# A nanobody against a Tumebacillus nucleotidyltransferase family protein

The starting design was a 125-residue nanobody that sat against the C-terminal helices and tail of its target, a nucleotidyltransferase family protein from Tumebacillus.

Target sequence: MEMQHAIEKTARCLNAAGVTWAAGASWMLLQNGVVEQARDFDLLVKLDDAQRAKEVLLQLGSGRPGVTKQPYLTKQFWTFEVDGMEIDMMAGFTLAHAGGEYLFPFDEAHIVGHAAVGTQSVPLSAPEDWLVLYLLMGREPRVGALEAHFQKKGLANPHLLQKALEQPLPTEIRTRVESVFSACQGF

Starting nanobody: QVQLVESGGGVVQTGDSLMLSCTVSGHTSHIVLYGWFRQTPRKQREFVAAIAKAGSITIYGNSVKGRFTVSRDNAKNMVYLRMNSLKPEDTAVYFCAVKVFRRGSSGSLEEIIYWGQGTQVTVSS

Predicted starting complex, target first:
């Protein structure tokens, strides 16, 4: 499978370079059984490692700055093509909202699993963090899929939702996150 | 600050259906979770079902999964429990509950649970 080979190569090189990174979005959701397919490969990178990650990916394929639009205020947003696979890389992932900004504080504490791809280990970001990100991005179908997943499996990483609630959030989004947390944690 | 009133309890036969209602009033804006519990004499209160204030999550206790359905009506501030295929073991006082998150005086997040008075459900064999 061409996508699997591109992912394995990307993971091998990022891991060898000592980059703190994780797969996110649809590919991570696929690995967690939240969605049935993923056609893209999206990366979260610790901000301090963003330049090193960019250099690695440019050795593997072509790259360009990502398209910046509302609500995105992400510090490093790049799009790469590696063996025909489009890869979005985000570091300092930041989203605007009516009450300010949400800065997603990606680091080692936000890597909650790994998936094997060939001989390589792909670090996985947390479905809990993506619930908050998708709410801020207005991606209701993704939010619904995550809620169904949490209803079935519970929260593996409830502390990440608690951490997200420490930042300002629009009232509706805060209530939604609190409701997910409370329903899954119980009375 | 939040008041809960259950209704719809009664005496029914094994295999029957029954719907309980709970009217929620007062300061409802900070409610995050609605729930149903039940209790028989000399036993701990047993979790039955919960429904999130926002979004789509519902949770059921293992003894009622597949038979009971929790739902709510936002406009009326009501929460419901539809109980199908009732068994004598379902005999209990049923309580409505809500969980509220509020910020305490020190800025810490506090959880408060409000309970209704309960409604009796009796399932005859």

Nothing was measured in a laboratory: every structure and every effect was a computed prediction. Numbering runs sequentially along each chain, without an antibody scheme, and all mutations were in the binder.

The binder's CDR1 lay across the target helix carrying Glu178, Ser182 and Ala183, while CDR2 made backbone hydrogen bonds to target Glu147, Gln151 and Ser179. Side chains from CDR1, CDR3 and the framework gathered around the target's terminal Phe187.

## Trial 1: Val32Pro and Tyr34Thr

In CDR1, Val32 rested against target Glu178 and Ser182, its backbone hydrogen-bonded to Ser179, while Tyr34 grazed Phe187. The mutations were expected to reduce affinity greatly. The nanobody adopted a different pose, with Pro32 against target Gln162, Leu165 and Phe181, and Thr34 still brushing Phe187. Proline restricts the backbone and lacks an amide hydrogen, which may have disrupted the original arrangement.

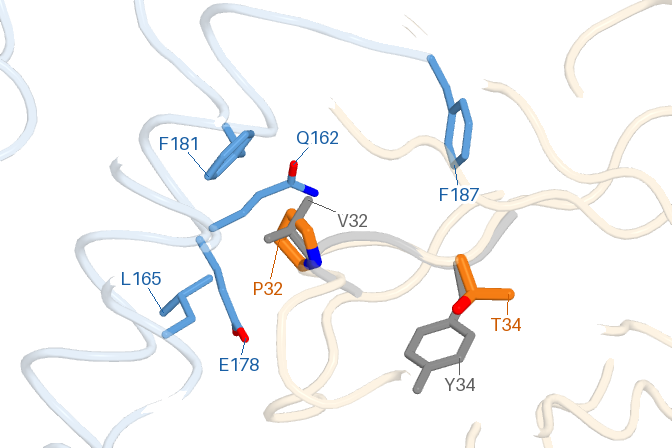
Val32Pro and Tyr34Thr, with the old binder overlaid on the new pose, old side chains gray, new ones orange, and target Gln162, Leu165, Glu178, Phe181 and Phe187 blue. These views use one predicted model apiece and draw its polar contacts as dashes; a bond that most other predictions lack is treated as absent in the text.

## Trial 2: Gly35Arg and Ala54Asn

Gly35 of CDR1 skimmed target Phe187; Ala54 of CDR2 met Thr175 and Arg176 and made a backbone hydrogen bond to Ser179. A large reduction in affinity was expected. No reliable pose emerged, though arginine plausibly needed more room than the glycine site offered.

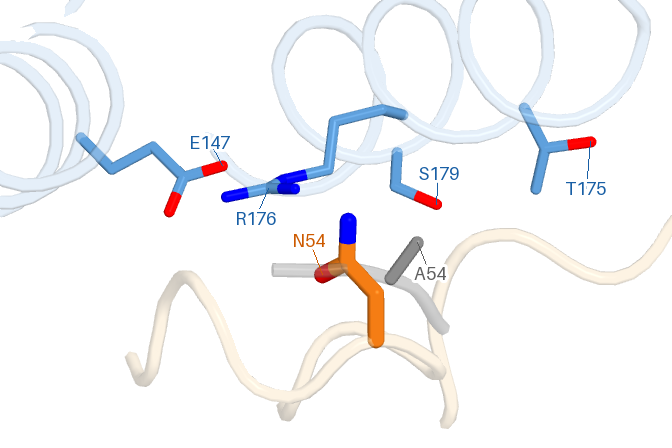
Ala54Asn, overlaid on the earlier pose, near target Glu147, Thr175, Arg176 and Ser179.

## Trial 3: Leu33Tyr and Phe101His

CDR1's Leu33 contacted target Ser182, Ala183 and Phe187, and CDR3's Phe101 lay against Glu178 and Phe181. This pair was expected to reduce affinity sharply. The binder could not be placed with confidence. Both mutations added polar groups to hydrophobic side chains, and the larger tyrosine may also have crowded the helix.

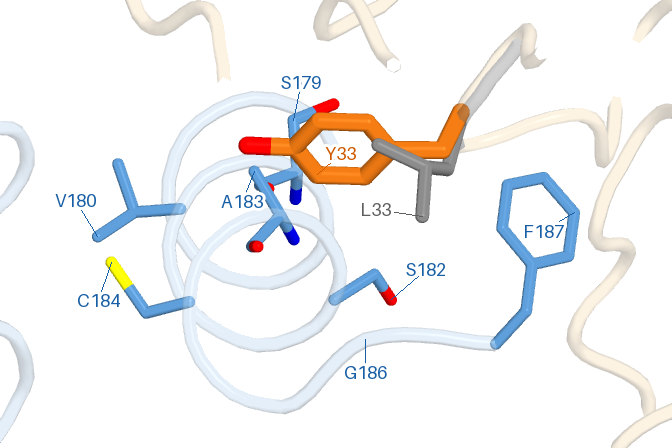
Leu33Tyr, superimposed on the earlier pose, with target residues including Ser182, Ala183 and Phe187.

## Trial 4: Ala54Ile and Ser56Tyr

Within CDR2, Ala54 adjoined target Thr175 and Arg176, while Ser56 hydrogen-bonded to Glu147 through both backbone and side chain. Together the mutations were expected to reduce affinity. Ile54 kept alanine's contacts. Tyr56 leaned on target Gly144 and Glu147, retaining the backbone bond but losing the side-chain one, a possible contributor to the decline.

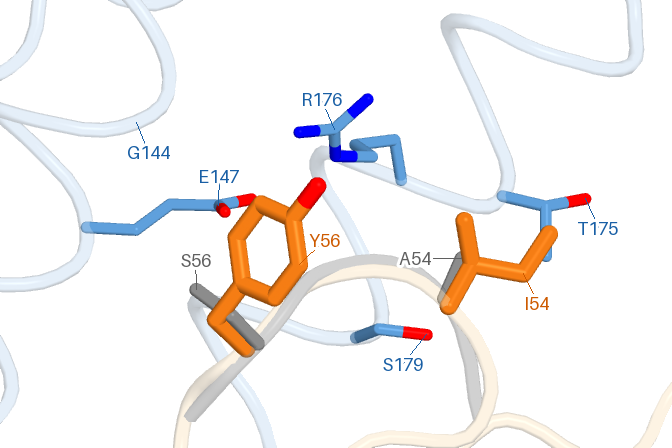
Ala54Ile and Ser56Tyr beside target Gly144, Glu147, Thr175, Arg176 and Ser179.

## Trial 5: Val32His and Ala52Thr

Val32 touched target Glu178 and Ser182, and CDR2's Ala52 sat against Ser179. Affinity was expected to be much reduced. The predicted arrangement was uncertain, but both replacements were larger and may have pushed the loops away from the helix.

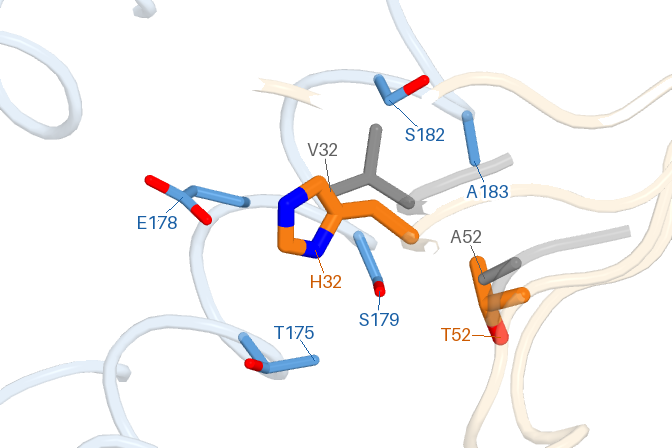
Val32His and Ala52Thr with target Thr175, Glu178, Ser179, Ser182 and Ala183.

## Trial 6: Ile57Leu and Ile113Asp

Ile57 of CDR2 nestled among target Glu147, Gln151, Val180 and Ala183, while Ile113 of CDR3 flanked Phe187. The expected result was a steep reduction in affinity, with no dependable pose. Aspartate's charge would be a poor partner for a phenyl ring, although leucine's different branching could also have mattered.

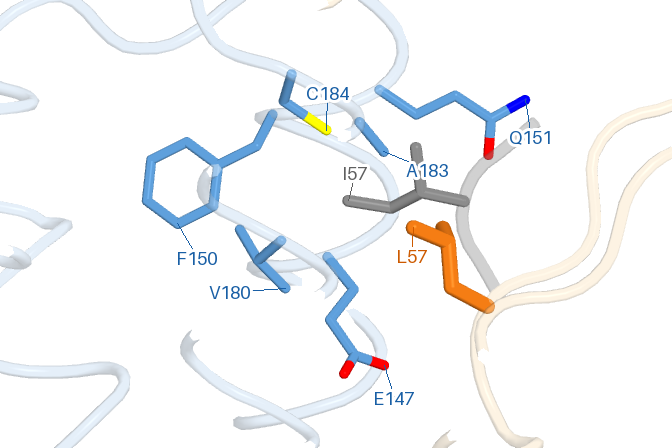
Ile57Leu among target Glu147, Phe150, Gln151, Val180, Ala183 and Cys184.

## Trial 7: Leu33Ile and Gly55Arg

Leu33 covered target Ser182, Ala183 and Phe187, whereas CDR2's Gly55 only brushed Glu147 and Arg176. These mutations were expected to reduce affinity severely. The model settled on no convincing complex. Arginine may have been too bulky or been repelled by target Arg176, and isoleucine may have fitted less well than leucine.

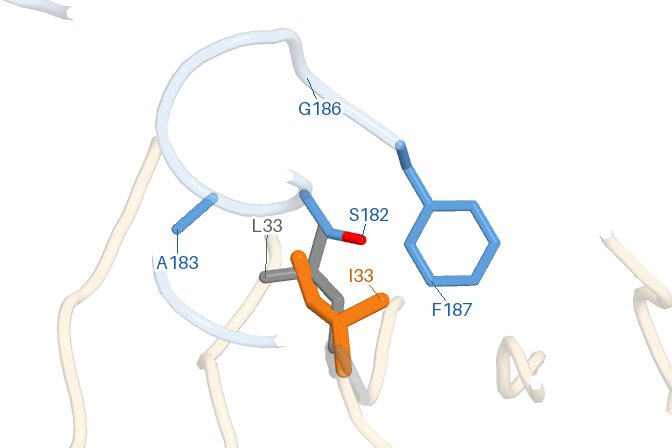
Leu33Ile beside target Ser182, Ala183, Gly186 and Phe187.

## Trial 8: Tyr34Met and Ala54Tyr

Tyr34 had only marginal contact with target Phe187, and Ala54 lay against Thr175 and Arg176. The pair was expected to enhance affinity, and this variant replaced the starting nanobody as the best design so far.

Met34 still grazed Phe187, and Tyr54 kept alanine's partners, including the backbone bond to Ser179. Elsewhere, binder Leu33 gained contact with target Gly186, Ala50 with Phe187, and Phe101 with Ser182. The tyrosine ring may have covered its partners more fully, or methionine may have let neighbouring residues settle closer; the contributions could not be separated.

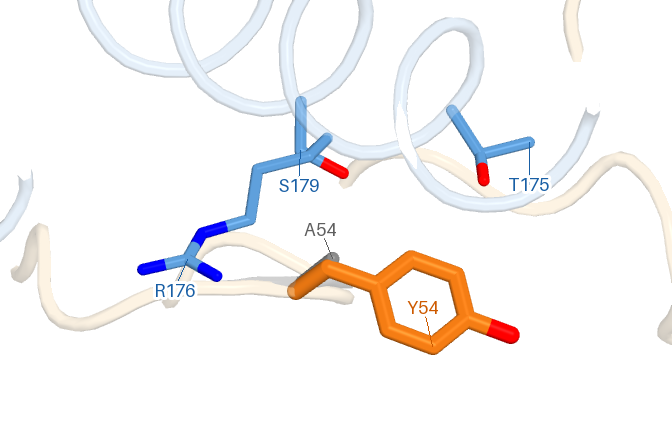
Ala54Tyr with target Thr175, Arg176 and Ser179.

## Trial 9: Gly35Arg and Val98Thr

In the design now carrying Met34 and Tyr54, Gly35 and CDR3's Val98 both lightly touched target Phe187. Replacing them was expected to reduce affinity greatly, and left the pose unresolved. Arg35 had now fared poorly with different companions, suggesting crowding near Phe187 without proving it.

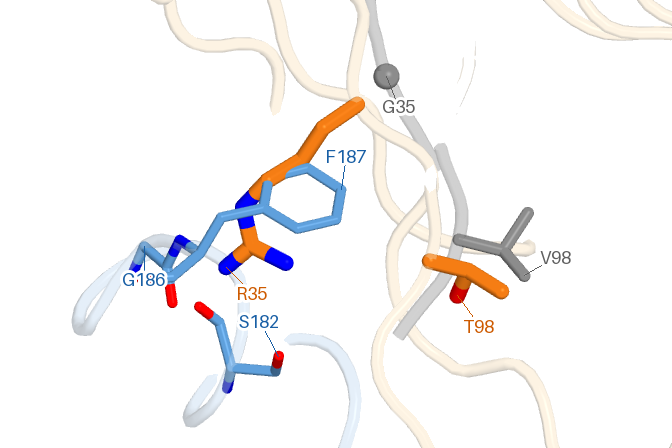
Gly35Arg and Val98Thr, overlaid on the earlier pose, near target Ser182, Gly186 and Phe187.

## Trial 10: Val32Ala and Ile113Phe

Val32 met target Glu178 and Ser182, and Ile113 bordered Phe187. Relative to the best design so far, reduced affinity was expected. Ala32 kept Glu178 and the backbone bond to Ser179 but no longer reached Ser182, while Phe113 stayed against Phe187. Binder Phe47 gained contact with target Phe187, and binder Lys99 touched Ser182 and hydrogen-bonded to its backbone. These gains apparently did not offset lost valine packing or a poorer fit at position 113.

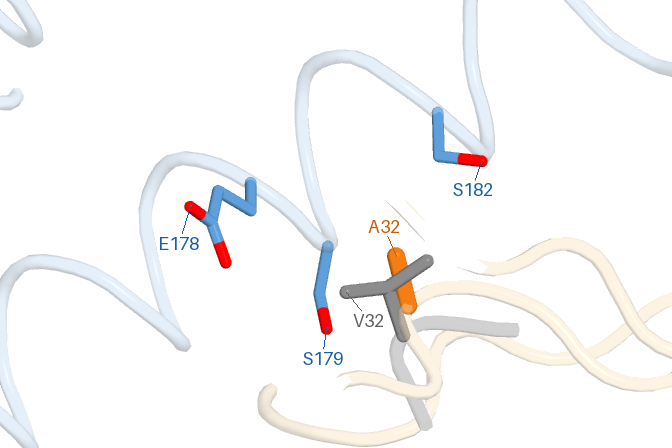
Val32Ala beside target Glu178, Ser179 and Ser182.

## Trial 11: Val32His and Ile57Gln

Val32 lay on target Glu178 and Ser182, while Ile57 bridged from Glu147 and Gln151 to Val180 and Ala183. The mutations were expected to reduce affinity by a wide margin. No trustworthy pose was found, perhaps because more polar side chains could not reproduce the aliphatic packing.

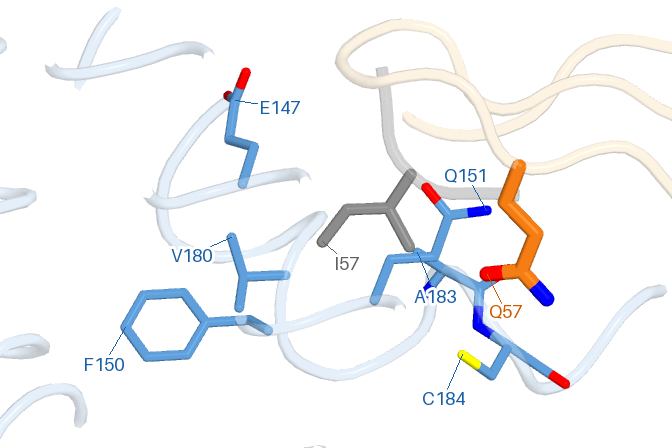
Ile57Gln among target Glu147, Phe150, Gln151, Val180, Ala183 and Cys184.

## Trial 12: Val32Ile and Gly35Asn

In CDR1, Val32 abutted target Glu178 and Ser182, and Gly35 lay just within reach of Phe187. A large reduction in affinity was expected here. The binder's placement was uncertain. Both sites gained bulk, so crowding was plausible, but isoleucine's effect could not be distinguished from the loss of glycine.

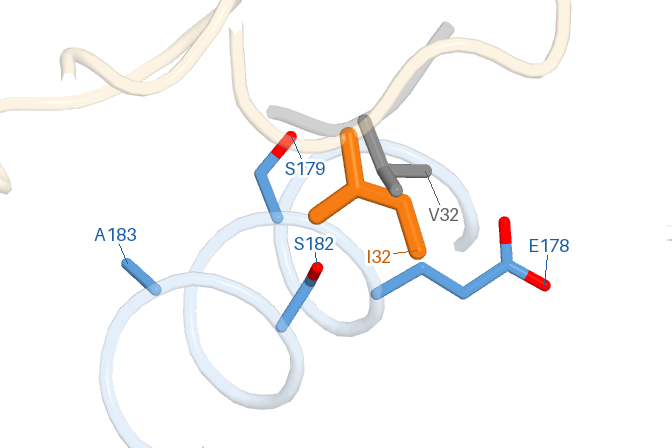
Val32Ile, superimposed on the earlier pose, with target Glu178, Ser179, Ser182 and Ala183.

## Trial 13: Gly55Ala and Phe101Leu

Gly55 skimmed target Glu147 and Arg176, and Phe101 spanned Glu178, Phe181 and Ser182. This combination was expected to enhance affinity, and both mutations joined Met34 and Tyr54 in the best design so far.

Ala55 added faint contacts with target Ser179 and Val180. Leu101 retained only Glu178, and binder Ser56 lost its side-chain bond to Glu147, so the contacts did not readily explain the gain. Alanine's methyl group may have filled a small gap or steadied CDR2.

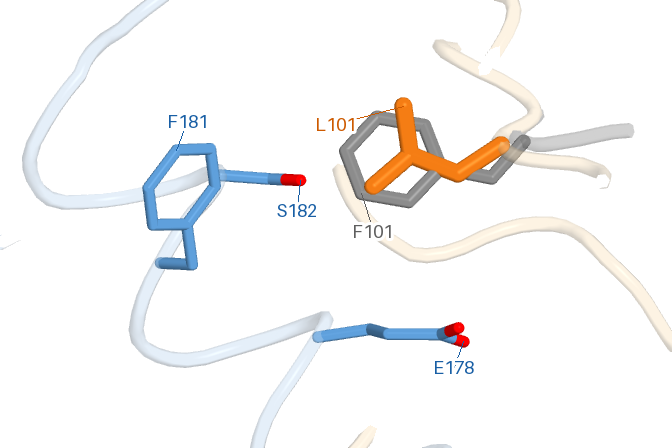
Phe101Leu beside target Glu178, Phe181 and Ser182.

## Trial 14: Leu33Arg and Ala50Trp

Leu33 contacted target Ser182, Ala183, Gly186 and Phe187, and CDR2's Ala50 also met Phe187. The changes were expected to reduce affinity drastically. Without a credible pose the cause remained uncertain, but either a buried charge or a bulky indole could have spoiled the pocket for Phe187.

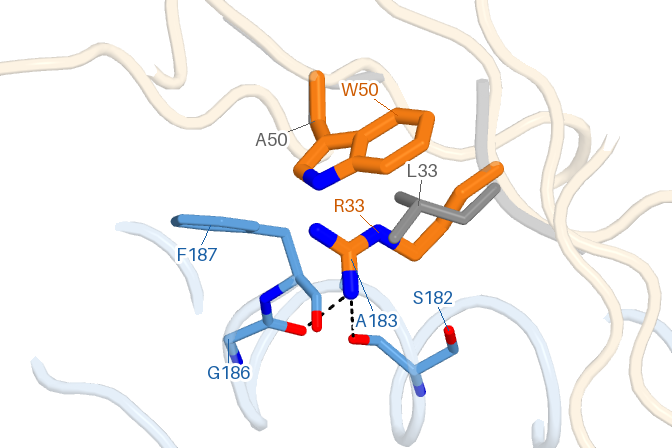
Leu33Arg and Ala50Trp with target Ser182, Ala183, Gly186 and Phe187.

## Trial 15: Ile57Arg and Ile113Tyr

Ile57 sat among target Glu147, Gln151, Val180 and Ala183, with Ile113 alongside Phe187. Greatly reduced affinity was expected, and the complex could not be modelled reliably. Despite the nearby glutamate, arginine probably suited this partly nonpolar site poorly, and tyrosine may have crowded Phe187.

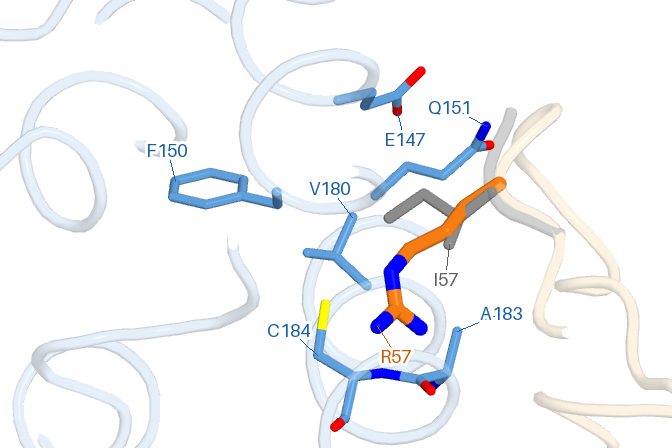
Ile57Arg, overlaid on the earlier pose, with target residues including Glu147, Gln151, Val180 and Ala183.

## The resulting design and its lessons

The best design overall carried Tyr34Met, Ala54Tyr, Gly55Ala and Phe101Leu, which together were expected to enhance affinity greatly over the start. Its interface was predicted with confidence.

Final nanobody: QVQLVESGGGVVQTGDSLMLSCTVSGHTSHIVLMGWFRQTPRKQREFVAAIAKYASITIYGNSVKGRFTVSRDNAKNMVYLRMNSLKPEDTAVYFCAVKVLRRGSSGSLEEIIYWGQGTQVTVSS

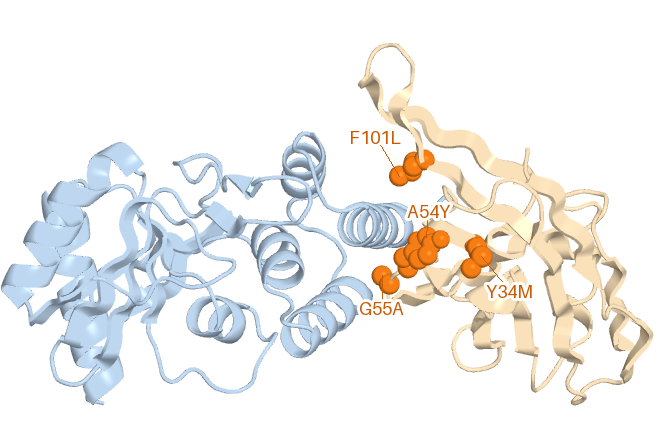
The final complex, with the target pale blue, the binder pale orange and the side chains changed from the start as orange spheres.

The predictions favored a largely nonpolar pocket for target Phe187, formed by binder Leu33, Phe37, Ala50, Ala97, Lys99 and Ile113. Along the helices, they favored aliphatic Val32 and Ile57, with backbone hydrogen bonds from binder positions 32 and 54 to target Ser179, 56 to Glu147, and 58 to Gln151. The preferred binder kept small residues at 35, 50, 52 and 55, while accommodating methionine at 34, an aromatic ring at 54 and leucine at 101.

The predictions disfavored variants that brought charge or bulk around target Phe187, or that replaced binder Val32, Leu33 or Ile57, even conservatively. Because mutations always came in pairs, these preferences for individual positions remained inferences.